Designing a minibinder against a glycosyltransferase 2-like domain-containing protein

How does a small protein grip a surface that is both greasy and charged? This site on a glycosyltransferase 2-like domain-containing protein mixes aromatic and aliphatic side chains with lysines and arginines. Burying the former releases water favorably, whereas burying the latter is costly without a polar partner.

Target sequence: MKQTSAYSIGVIISTYNNPAWLEKVLWGYLFQTHPADEIVIADDGSKEDTRRLIESFKDKLPIKHVWHEDNGFQKSRILNSAILASESDYLIFTDQDCIPRKDFIATHAAYAEKGYFLSGGYFKLPMDISKQLTYNDIKSENAFSLSWLKEQHMKCNFKCTKLIKNKTFTRFMNAITPTKATWNGCNASGWREDIFTVNGFNEEMHYGGQDREFGERMFNLGIKSKQIRYSAIVLHLDHKRPYKTKESIEKNINIRRNTRKTGITETPFGIKQLH

Starting binder, 74 residues with three helices: ESLPQRVRRLFRKFGVGNDDDDDDMLSDEEVNRYMAHVLLDIYRDARAEGASPKFIESLEILLDFHRKELGVDL

The predicted pose of the binder on its target:
């Protein structure tokens, strides 16, 4: 059931022009109980201030900076470039605004299993707390503490159960949530071999559903998924969402519908064709 | 009706898990009123089983939020 052989773990972090958020995320990777063997920054054309930030971490983290010229929303393309640059056996995918708890990589490693990918989630912080988080708040794990967040006047609801750190409870919640264990682009992981077998991300897709379509091709291949959204915790820093057009939404829906209908595993617009 | 069955029924009733992002429905005030009683049952079970003090404290914090902010009689 569980992977027992030694294998390397890489983290792929997507980024675009938010060095303030990326810095906080990289602080989280300094404190991992199971360090990444590599961190590949998939940079969708950020400016010089982002490059300088990434460079300042290269003495502390095993960073590879993969960058391409800014040509609008090209996340699937830069993710495929990052996959090609990666050398790790197991790849964790996340975003510039997702701060990992200290056990984030360890948790992905504990659930990793051949024939599966892992489906995580996130806990969204309000903007005022997102802006105010310090290095020490992350290092101490105060930023993940219900009592500390209460002192910061954060309002809580049932979503705050994601911040409960108890194995029996989190396993119960992972088992009972009706949330489908799809490939969530801010928190998902899988074997490098499987990612290449489906030929990476479909580069014809616009913003919205490109990660889901990737996961659907994994399912078509016979790969299963595990729900870990209550166990592998990231804090999602607040931000504005990208624009979607009616045309881009329709195109993405049609691509996903075709993927489910035809059962394709390998996208014709992926790594082999475009890299 | 078991606790897992009740939680699943409530999640489905309110559309939790129907879209790619479940944040919106879990913040809904009516959803949280129903889920507060689920938290209370989990808390009672945790106390009966002698769960760790840190876990009990976490549940007490969440119950206090639901009681004080939502006015749920717990």
């Amino acid at each position: 059931m569980k992977q027992t052989s030694a294998y390397s773990i890489g983290v792929i972090i997507s980024t675009y022009n938010n060095p303030a958020w990326l810095e906080k995320v990289l602080w989280g990777y300094l404190f991992q109980t199971h360090p990444a063997d590599e961190i590949v920054i998939a940079d969708d054309g950020s400016k010089e201030d982002t490059r300088r930030l990434i460079e300042s971490f290269k003495d502390k983290l095993p960073i590879k900076h993969v960058w391409h010229e800014d040509n609008g929303f090209q996340k699937s393309r830069i993710l495929n470039s990052a996959i090609l640059a990666s050398e790790s056996d197991y790849l964790i995918f996340t975003d510039q605004d997702c701060i990992p708890r200290k056990d984030f990589i360890a948790t992905h490693a504990a659930y990793a299993e051949k024939g599966y990918f892992l489906s995580g989630g996130y806990f969204k912080l309000p903007m005022d707390i997102s802006k105010q988080l310090t290095y020490n708040d992350i290092k101490s794990e105060n930023a993940f503490s219900l009592s500390w967040l209460k002192e910061q006047h954060m309002k809580c609801n049932f979503k705050c159960t994601k911040l409960i750190k108890n194995k029996t409870f989190t396993r119960f919640m992972n088992a009972i949530t009706p949330t489908k264990a799809t490939w969530n682009g801010c928190n998902a992981s899988g074997w490098r071999e499987d990612i290449f077998t489906v030929n990476g991300f479909n580069e014809e897709m616009h913003y919205g559903g490109q990660d889901r379509e990737f996961g659907e091709r994994m399912f078509n291949l016979g790969i299963k998924s595990k729900q870990i959204r209550y166990s592998a915790i990231v804090l999602h820093l607040d931000h504005k969402r990208p624009y979607k057009t009616k045309e881009s939404i329709e195109k993405n829906i049609n691509i996903r519908r075709n993927t489910r209908k035809t059962g394709i595993t390998e996208t014709p617009f992926g790594i082999k064709q475009l890299h | 009706e078991s606790l897992p069955q009740r939680v699943r029924r409530l999640f489905r009733k309110f559309g939790v898990g129907n879209d790619d992002d479940d944040d919106d429905m879990l913040s809904d005030e009516e959803v949280n009123r129903y889920m507060a009683h689920v938290l209370l049952d989990i808390y009672r079970d945790a106390r009966a089983e002698g769960a760790s003090p840190k876990f009990i404290e976490s549940l007490e914090i969440l119950l206090d939020f639901h009681r004080k902010e939502l006015g749920v009689d717990l």

All structures and effects here are computed predictions of the interface, not measurements. Each step modifies the running best, initially this starting binder, and its substitutions are kept only if they improve on it. Substitutions always refer to the binder.

What does R8K/I61V/E69R do? It is predicted to destabilize the complex greatly. In helix 1, R8 hydrogen-bonds to the backbone of target A175 and rests against I176, whereas K8 finds no lasting partner. In helix 3, V61 keeps target L146 and S147, and position 69 stays peripheral. The loss at position 8 may matter, but its share cannot be separated.

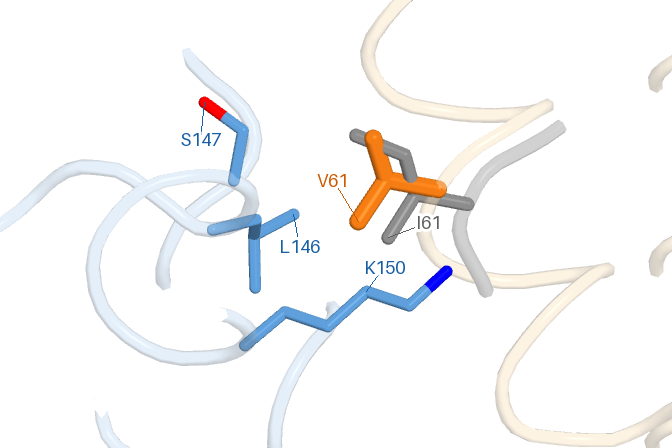
I61V beside target L146, S147 and K150, with the old side chain gray, the new one orange and the target blue. Here and below, any dashes link polar atoms that lie close in one sampled model; a bond that most other predictions lack is treated as absent in the text.

And R8V alone? Predicted binding is much weaker. Valine still meets target I176, but the hydrogen bond to A175 disappears. A short hydrocarbon side chain apparently cannot replace arginine's reach and polar tip.

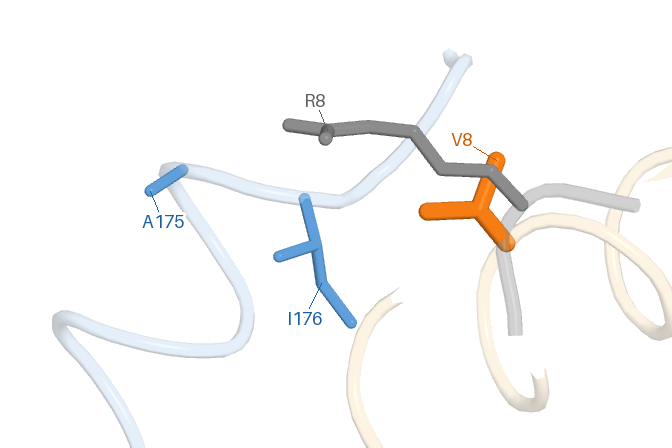
R8V with target A175 and I176.

How does D20N/L26V/L59Y/F65Q fare? Predicted binding is far weaker, and the binder cannot be placed reliably. In the loop, D20 previously formed salt bridges with target R212 and R256, and L26 lay against F158 and K159. In helix 3, F65 covered target K150 and C156, while L59 only grazed I164. Losing charge and hydrophobic surface together is a plausible cause.

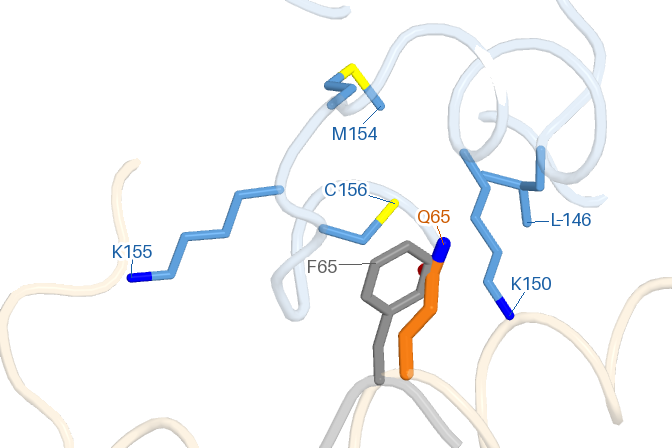
F65Q with target L146, K150, M154, K155 and C156.

What about A36G, in helix 2? It is predicted to stabilize the complex and becomes the running best. Neither residue holds a contact with the target. Elsewhere, binder D19 pairs with target R212, D23 meets K124 and S58 meets I164, while N32 loses its hydrogen bond to the F158 backbone. Glycine usually loosens a helix and might let this one settle differently, but the contacts offer no direct explanation.

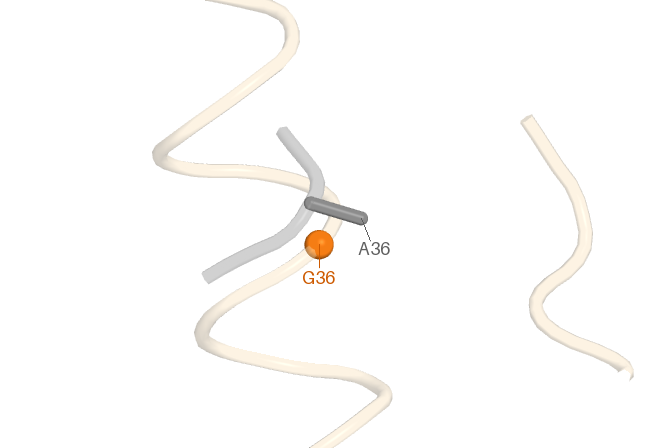
A36G, with no target residue near enough to be drawn.

What follows from D19E/L26I/I42P/F55Q? Predicted binding is essentially unchanged, so the running best stands. Binder position 19 loses its salt bridge to target R212, 26 leaves K159 and 42 leaves F169. Q55 meets target F172 in place of I164, N166 and F169. The binder shifts, bringing its K54 and S58 to target T168, which may offset the losses.

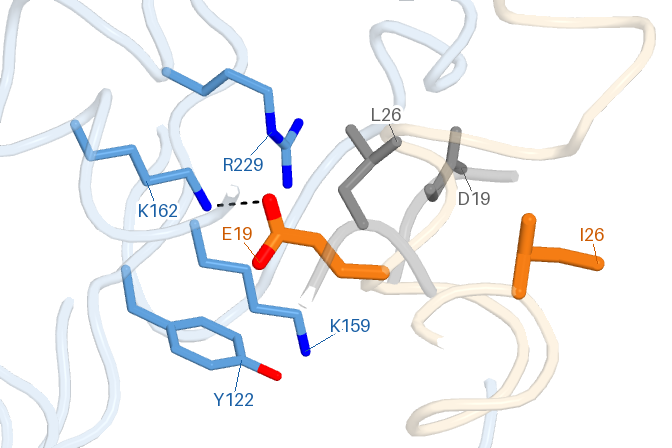
D19E and L26I with target Y122, K159, K162 and R229, the old binder overlaid on the new pose.

Where does V16S/N18G/S27Q/D64Q lead? To much weaker predicted binding. The three loop residues had only marginal contacts, but D64 in helix 3 gives up a salt bridge to target K150. Binder G17 also loses its backbone hydrogen bond to target T179, and R12 leaves P178. Both the neutralized charge and a disturbed loop could contribute.

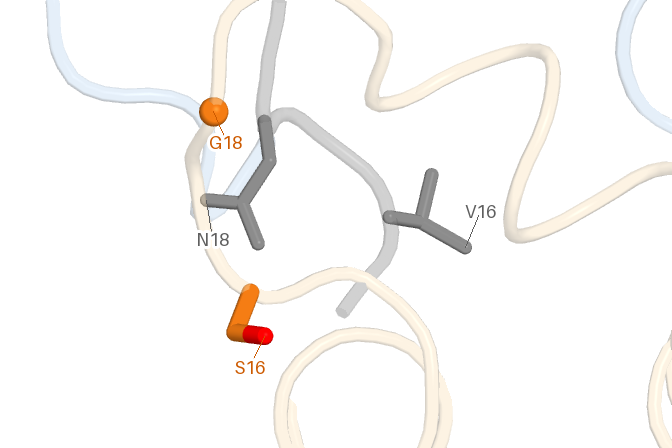
V16S and N18G, the old binder overlaid on the new pose, with no target residue near enough to be drawn.

How does R8T compare? It is predicted to destabilize the complex severely. Threonine trades arginine's nonpolar contact with target I176 for a hydrogen bond to that residue's backbone, while binder H66 and L70 lose target N157. Taken with valine, this suggests that a short, beta-branched side chain suits position 8 poorly even when it can hydrogen-bond.

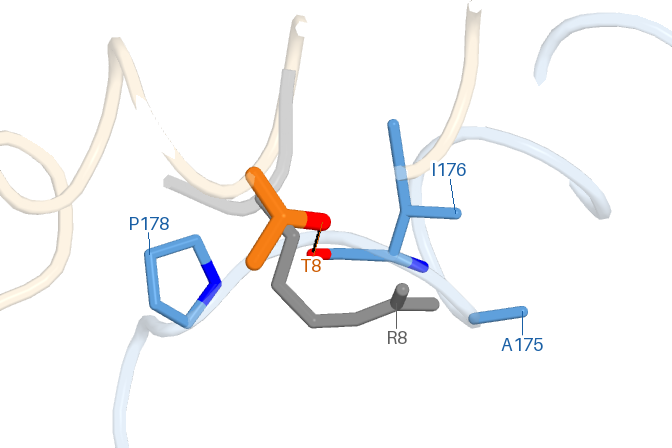
R8T with target A175, I176 and P178.

What happens with R8K/F11I/L26N? Predicted binding is stronger, and this becomes the running best. K8 spans target I176 and P178, I11 keeps F158 and P178 but loses M173, and N26 releases K159. The binder shifts, setting its V7 and F55 against target F172 and K54 against T168. The new seating may explain the gain, though no single substitution can claim it. Lysine at 8 also appeared in the first step, so context evidently matters.

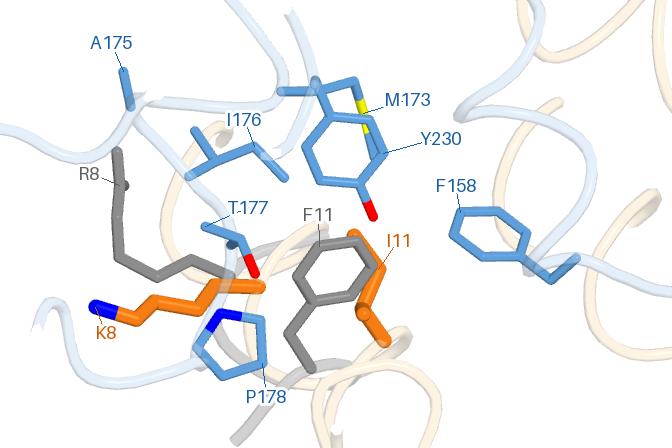
F11I and R8K with target residues including F158, M173, I176 and P178.

What does K8R/I11S/V16I/L62A bring? A large predicted destabilization. The binder adopts a different pose, with positions 8 and 11 both off the target. I16 meets target P178 instead of F158, and A62 keeps F169 but loses F158. Shrinking the side chains at 11 and 62 probably removes too much hydrophobic cover from target F158.

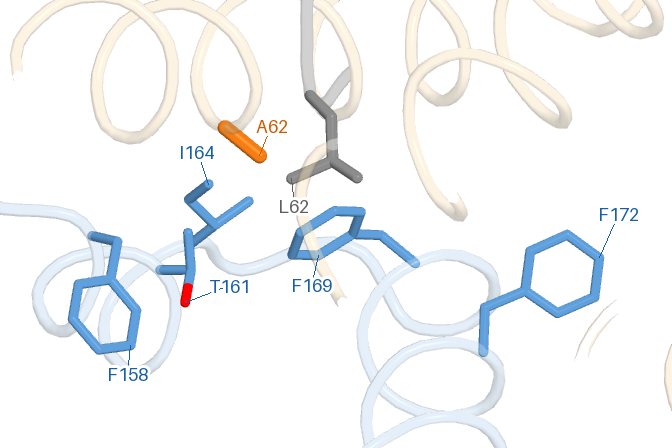
L62A with target F158, T161, I164, F169 and F172.

And D21E/E57A/L62M/F65N? Predicted binding is much weaker, with no dependable placement of the binder. In the running best, F65 nestles among target L146, F158, C160, T161 and I164, a largely nonpolar patch that a small amide would probably fill poorly. The substitutions also alter L62, against target F158 and F169, E57, hydrogen-bonded to N166, and the peripheral D21, so the cause remains uncertain.

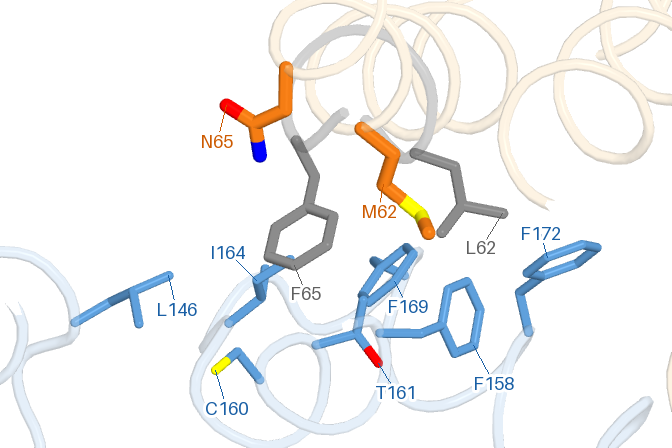
F65N and L62M, overlaid on the earlier design's pose, with target residues including L146, F158, I164 and F169.

What is the effect of I11L/M25F/S27A/F55N? The complex is predicted to be greatly destabilized. L11 exchanges target F158 for I176, F25 moves from K159 to F158, and A27 loses only glancing contacts. As the binder shifts, both N55 and V7 lose target F172. Uncovering that ring may be costly, although glutamine at 55 reached it in an earlier, neutral step.

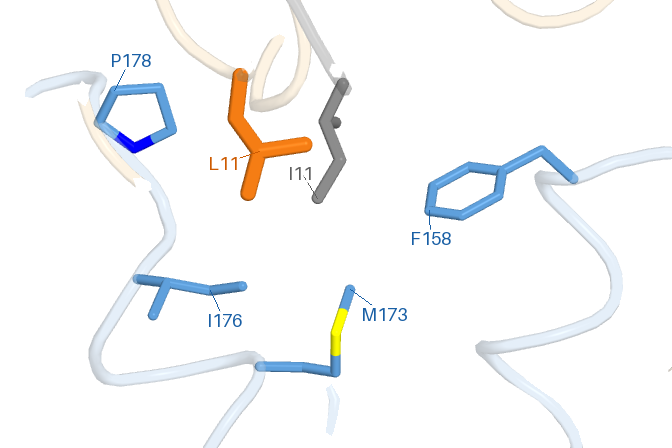
I11L with target F158, M173, I176 and P178.

How does K8R/E57A/E69V turn out? Predicted binding stays about level, and the running best remains. R8 keeps target I176 and P178 and adds hydrogen bonds to the A175 and I176 backbone. A57 loses target N166 and T168, while V69 gives up L146 and a salt bridge to K150 but meets C156. Gains and losses may cancel, or each may be small.

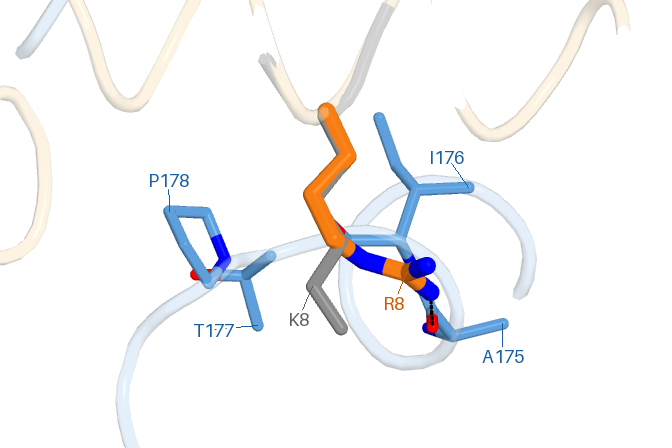
K8R with target A175, I176, T177 and P178.

What about E57L by itself? It leaves predicted stability much the same and is not kept. Leucine stays against target T168 but cannot hydrogen-bond to N166, suggesting that this bond is dispensable when the nonpolar contact survives.

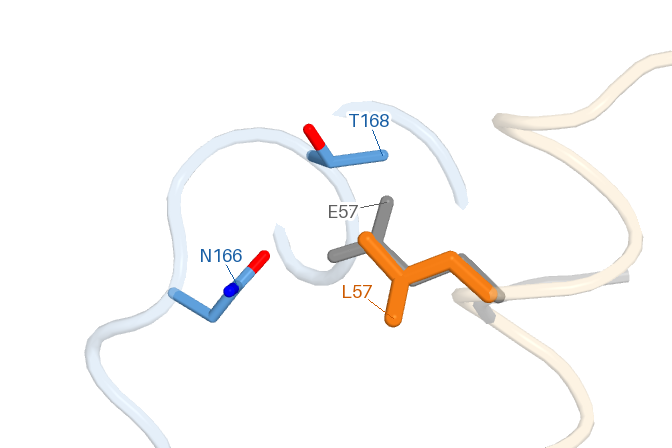
E57L with target N166 and T168.

What comes of P4A/I11F/N26L/H66F? It is predicted to stabilize the complex, giving a new running best. F11 reaches target M173 and I176 as well as F158 and P178, and L26 lies against F158 and K159. F66 retains histidine's contact with target F158, while A4 remains marginal. Binder D19 and D20 gain hydrogen bonds to target Y122, and S27 to N157. Fuller burial of F158 is a reasonable explanation, though these substitutions are not tested separately.

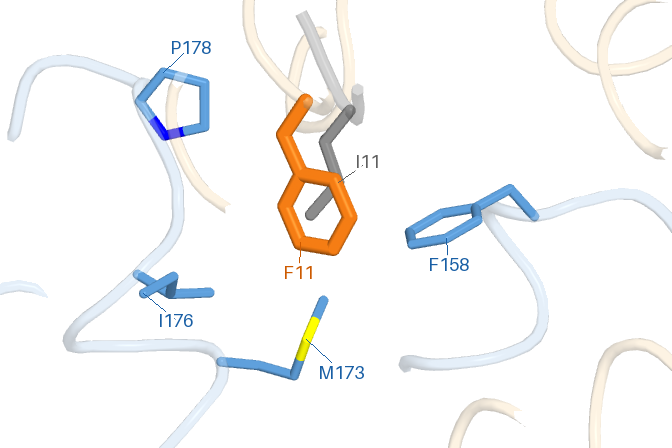
I11F with target F158, M173, I176 and P178.

And A4M/D23M/E57D/E69D? Predicted binding is weaker. M4 gains target F172 and I176, and D69 preserves L146 and the salt bridge to K150. However, M23 loses a faint contact with target K159, and the shorter D57 reaches neither N166 nor T168. Binder K8 also loses target P178, D20 loses Y122 and L26 loses F158. These scattered losses seem to outweigh the added contacts.

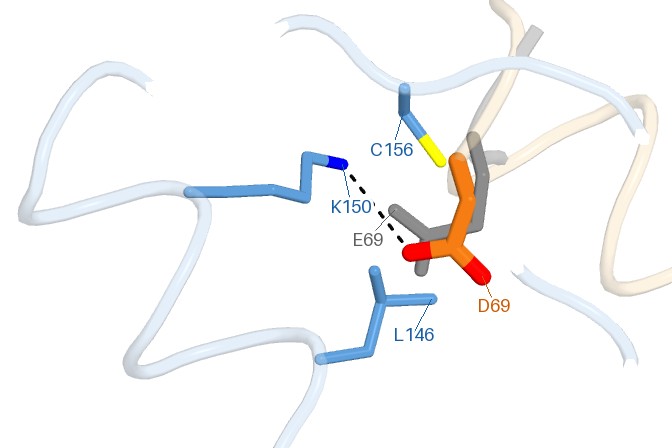
E69D with target L146, K150 and C156.

The best design overall is therefore the one produced by P4A/I11F/N26L/H66F. With F11 and L26 restored, it differs from the start by P4A/R8K/A36G/H66F. Its predicted binding is much stronger than the start's, and its interface is modelled with confidence.

Final binder: ESLAQRVKRLFRKFGVGNDDDDDDMLSDEEVNRYMGHVLLDIYRDARAEGASPKFIESLEILLDFFRKELGVDL

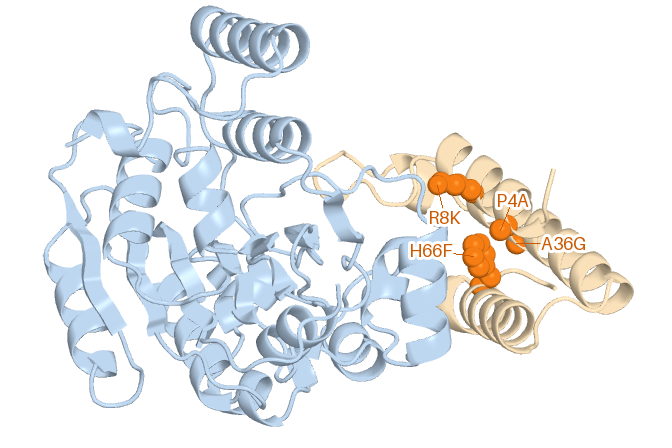
The whole final complex, with the target pale blue, the binder pale orange and side chains that differ from the start as orange spheres.

What, then, does this target want? The predictions favor a hydrophobic enclosure around target F158, supplied by binder F11, V16, L26, M35, L62, F65 and F66. Helix 3 extends that cover, with I61 and L62 on target F169 and F55 on F172. Binder position 8 does best with a long, basic side chain, lysine or arginine, along target I176 and P178. At the polar margins, the favored design pairs its D19 with target K162 and R229, D20 with Y122, and E69 with K150. It also keeps glycine at 36, for unclear reasons, while 57 accepts glutamate or leucine.

The predictions argue most directly against valine or threonine at binder position 8. They also discourage serine at 11, alanine at 62 and amides at 65, although that evidence comes only from combined substitutions.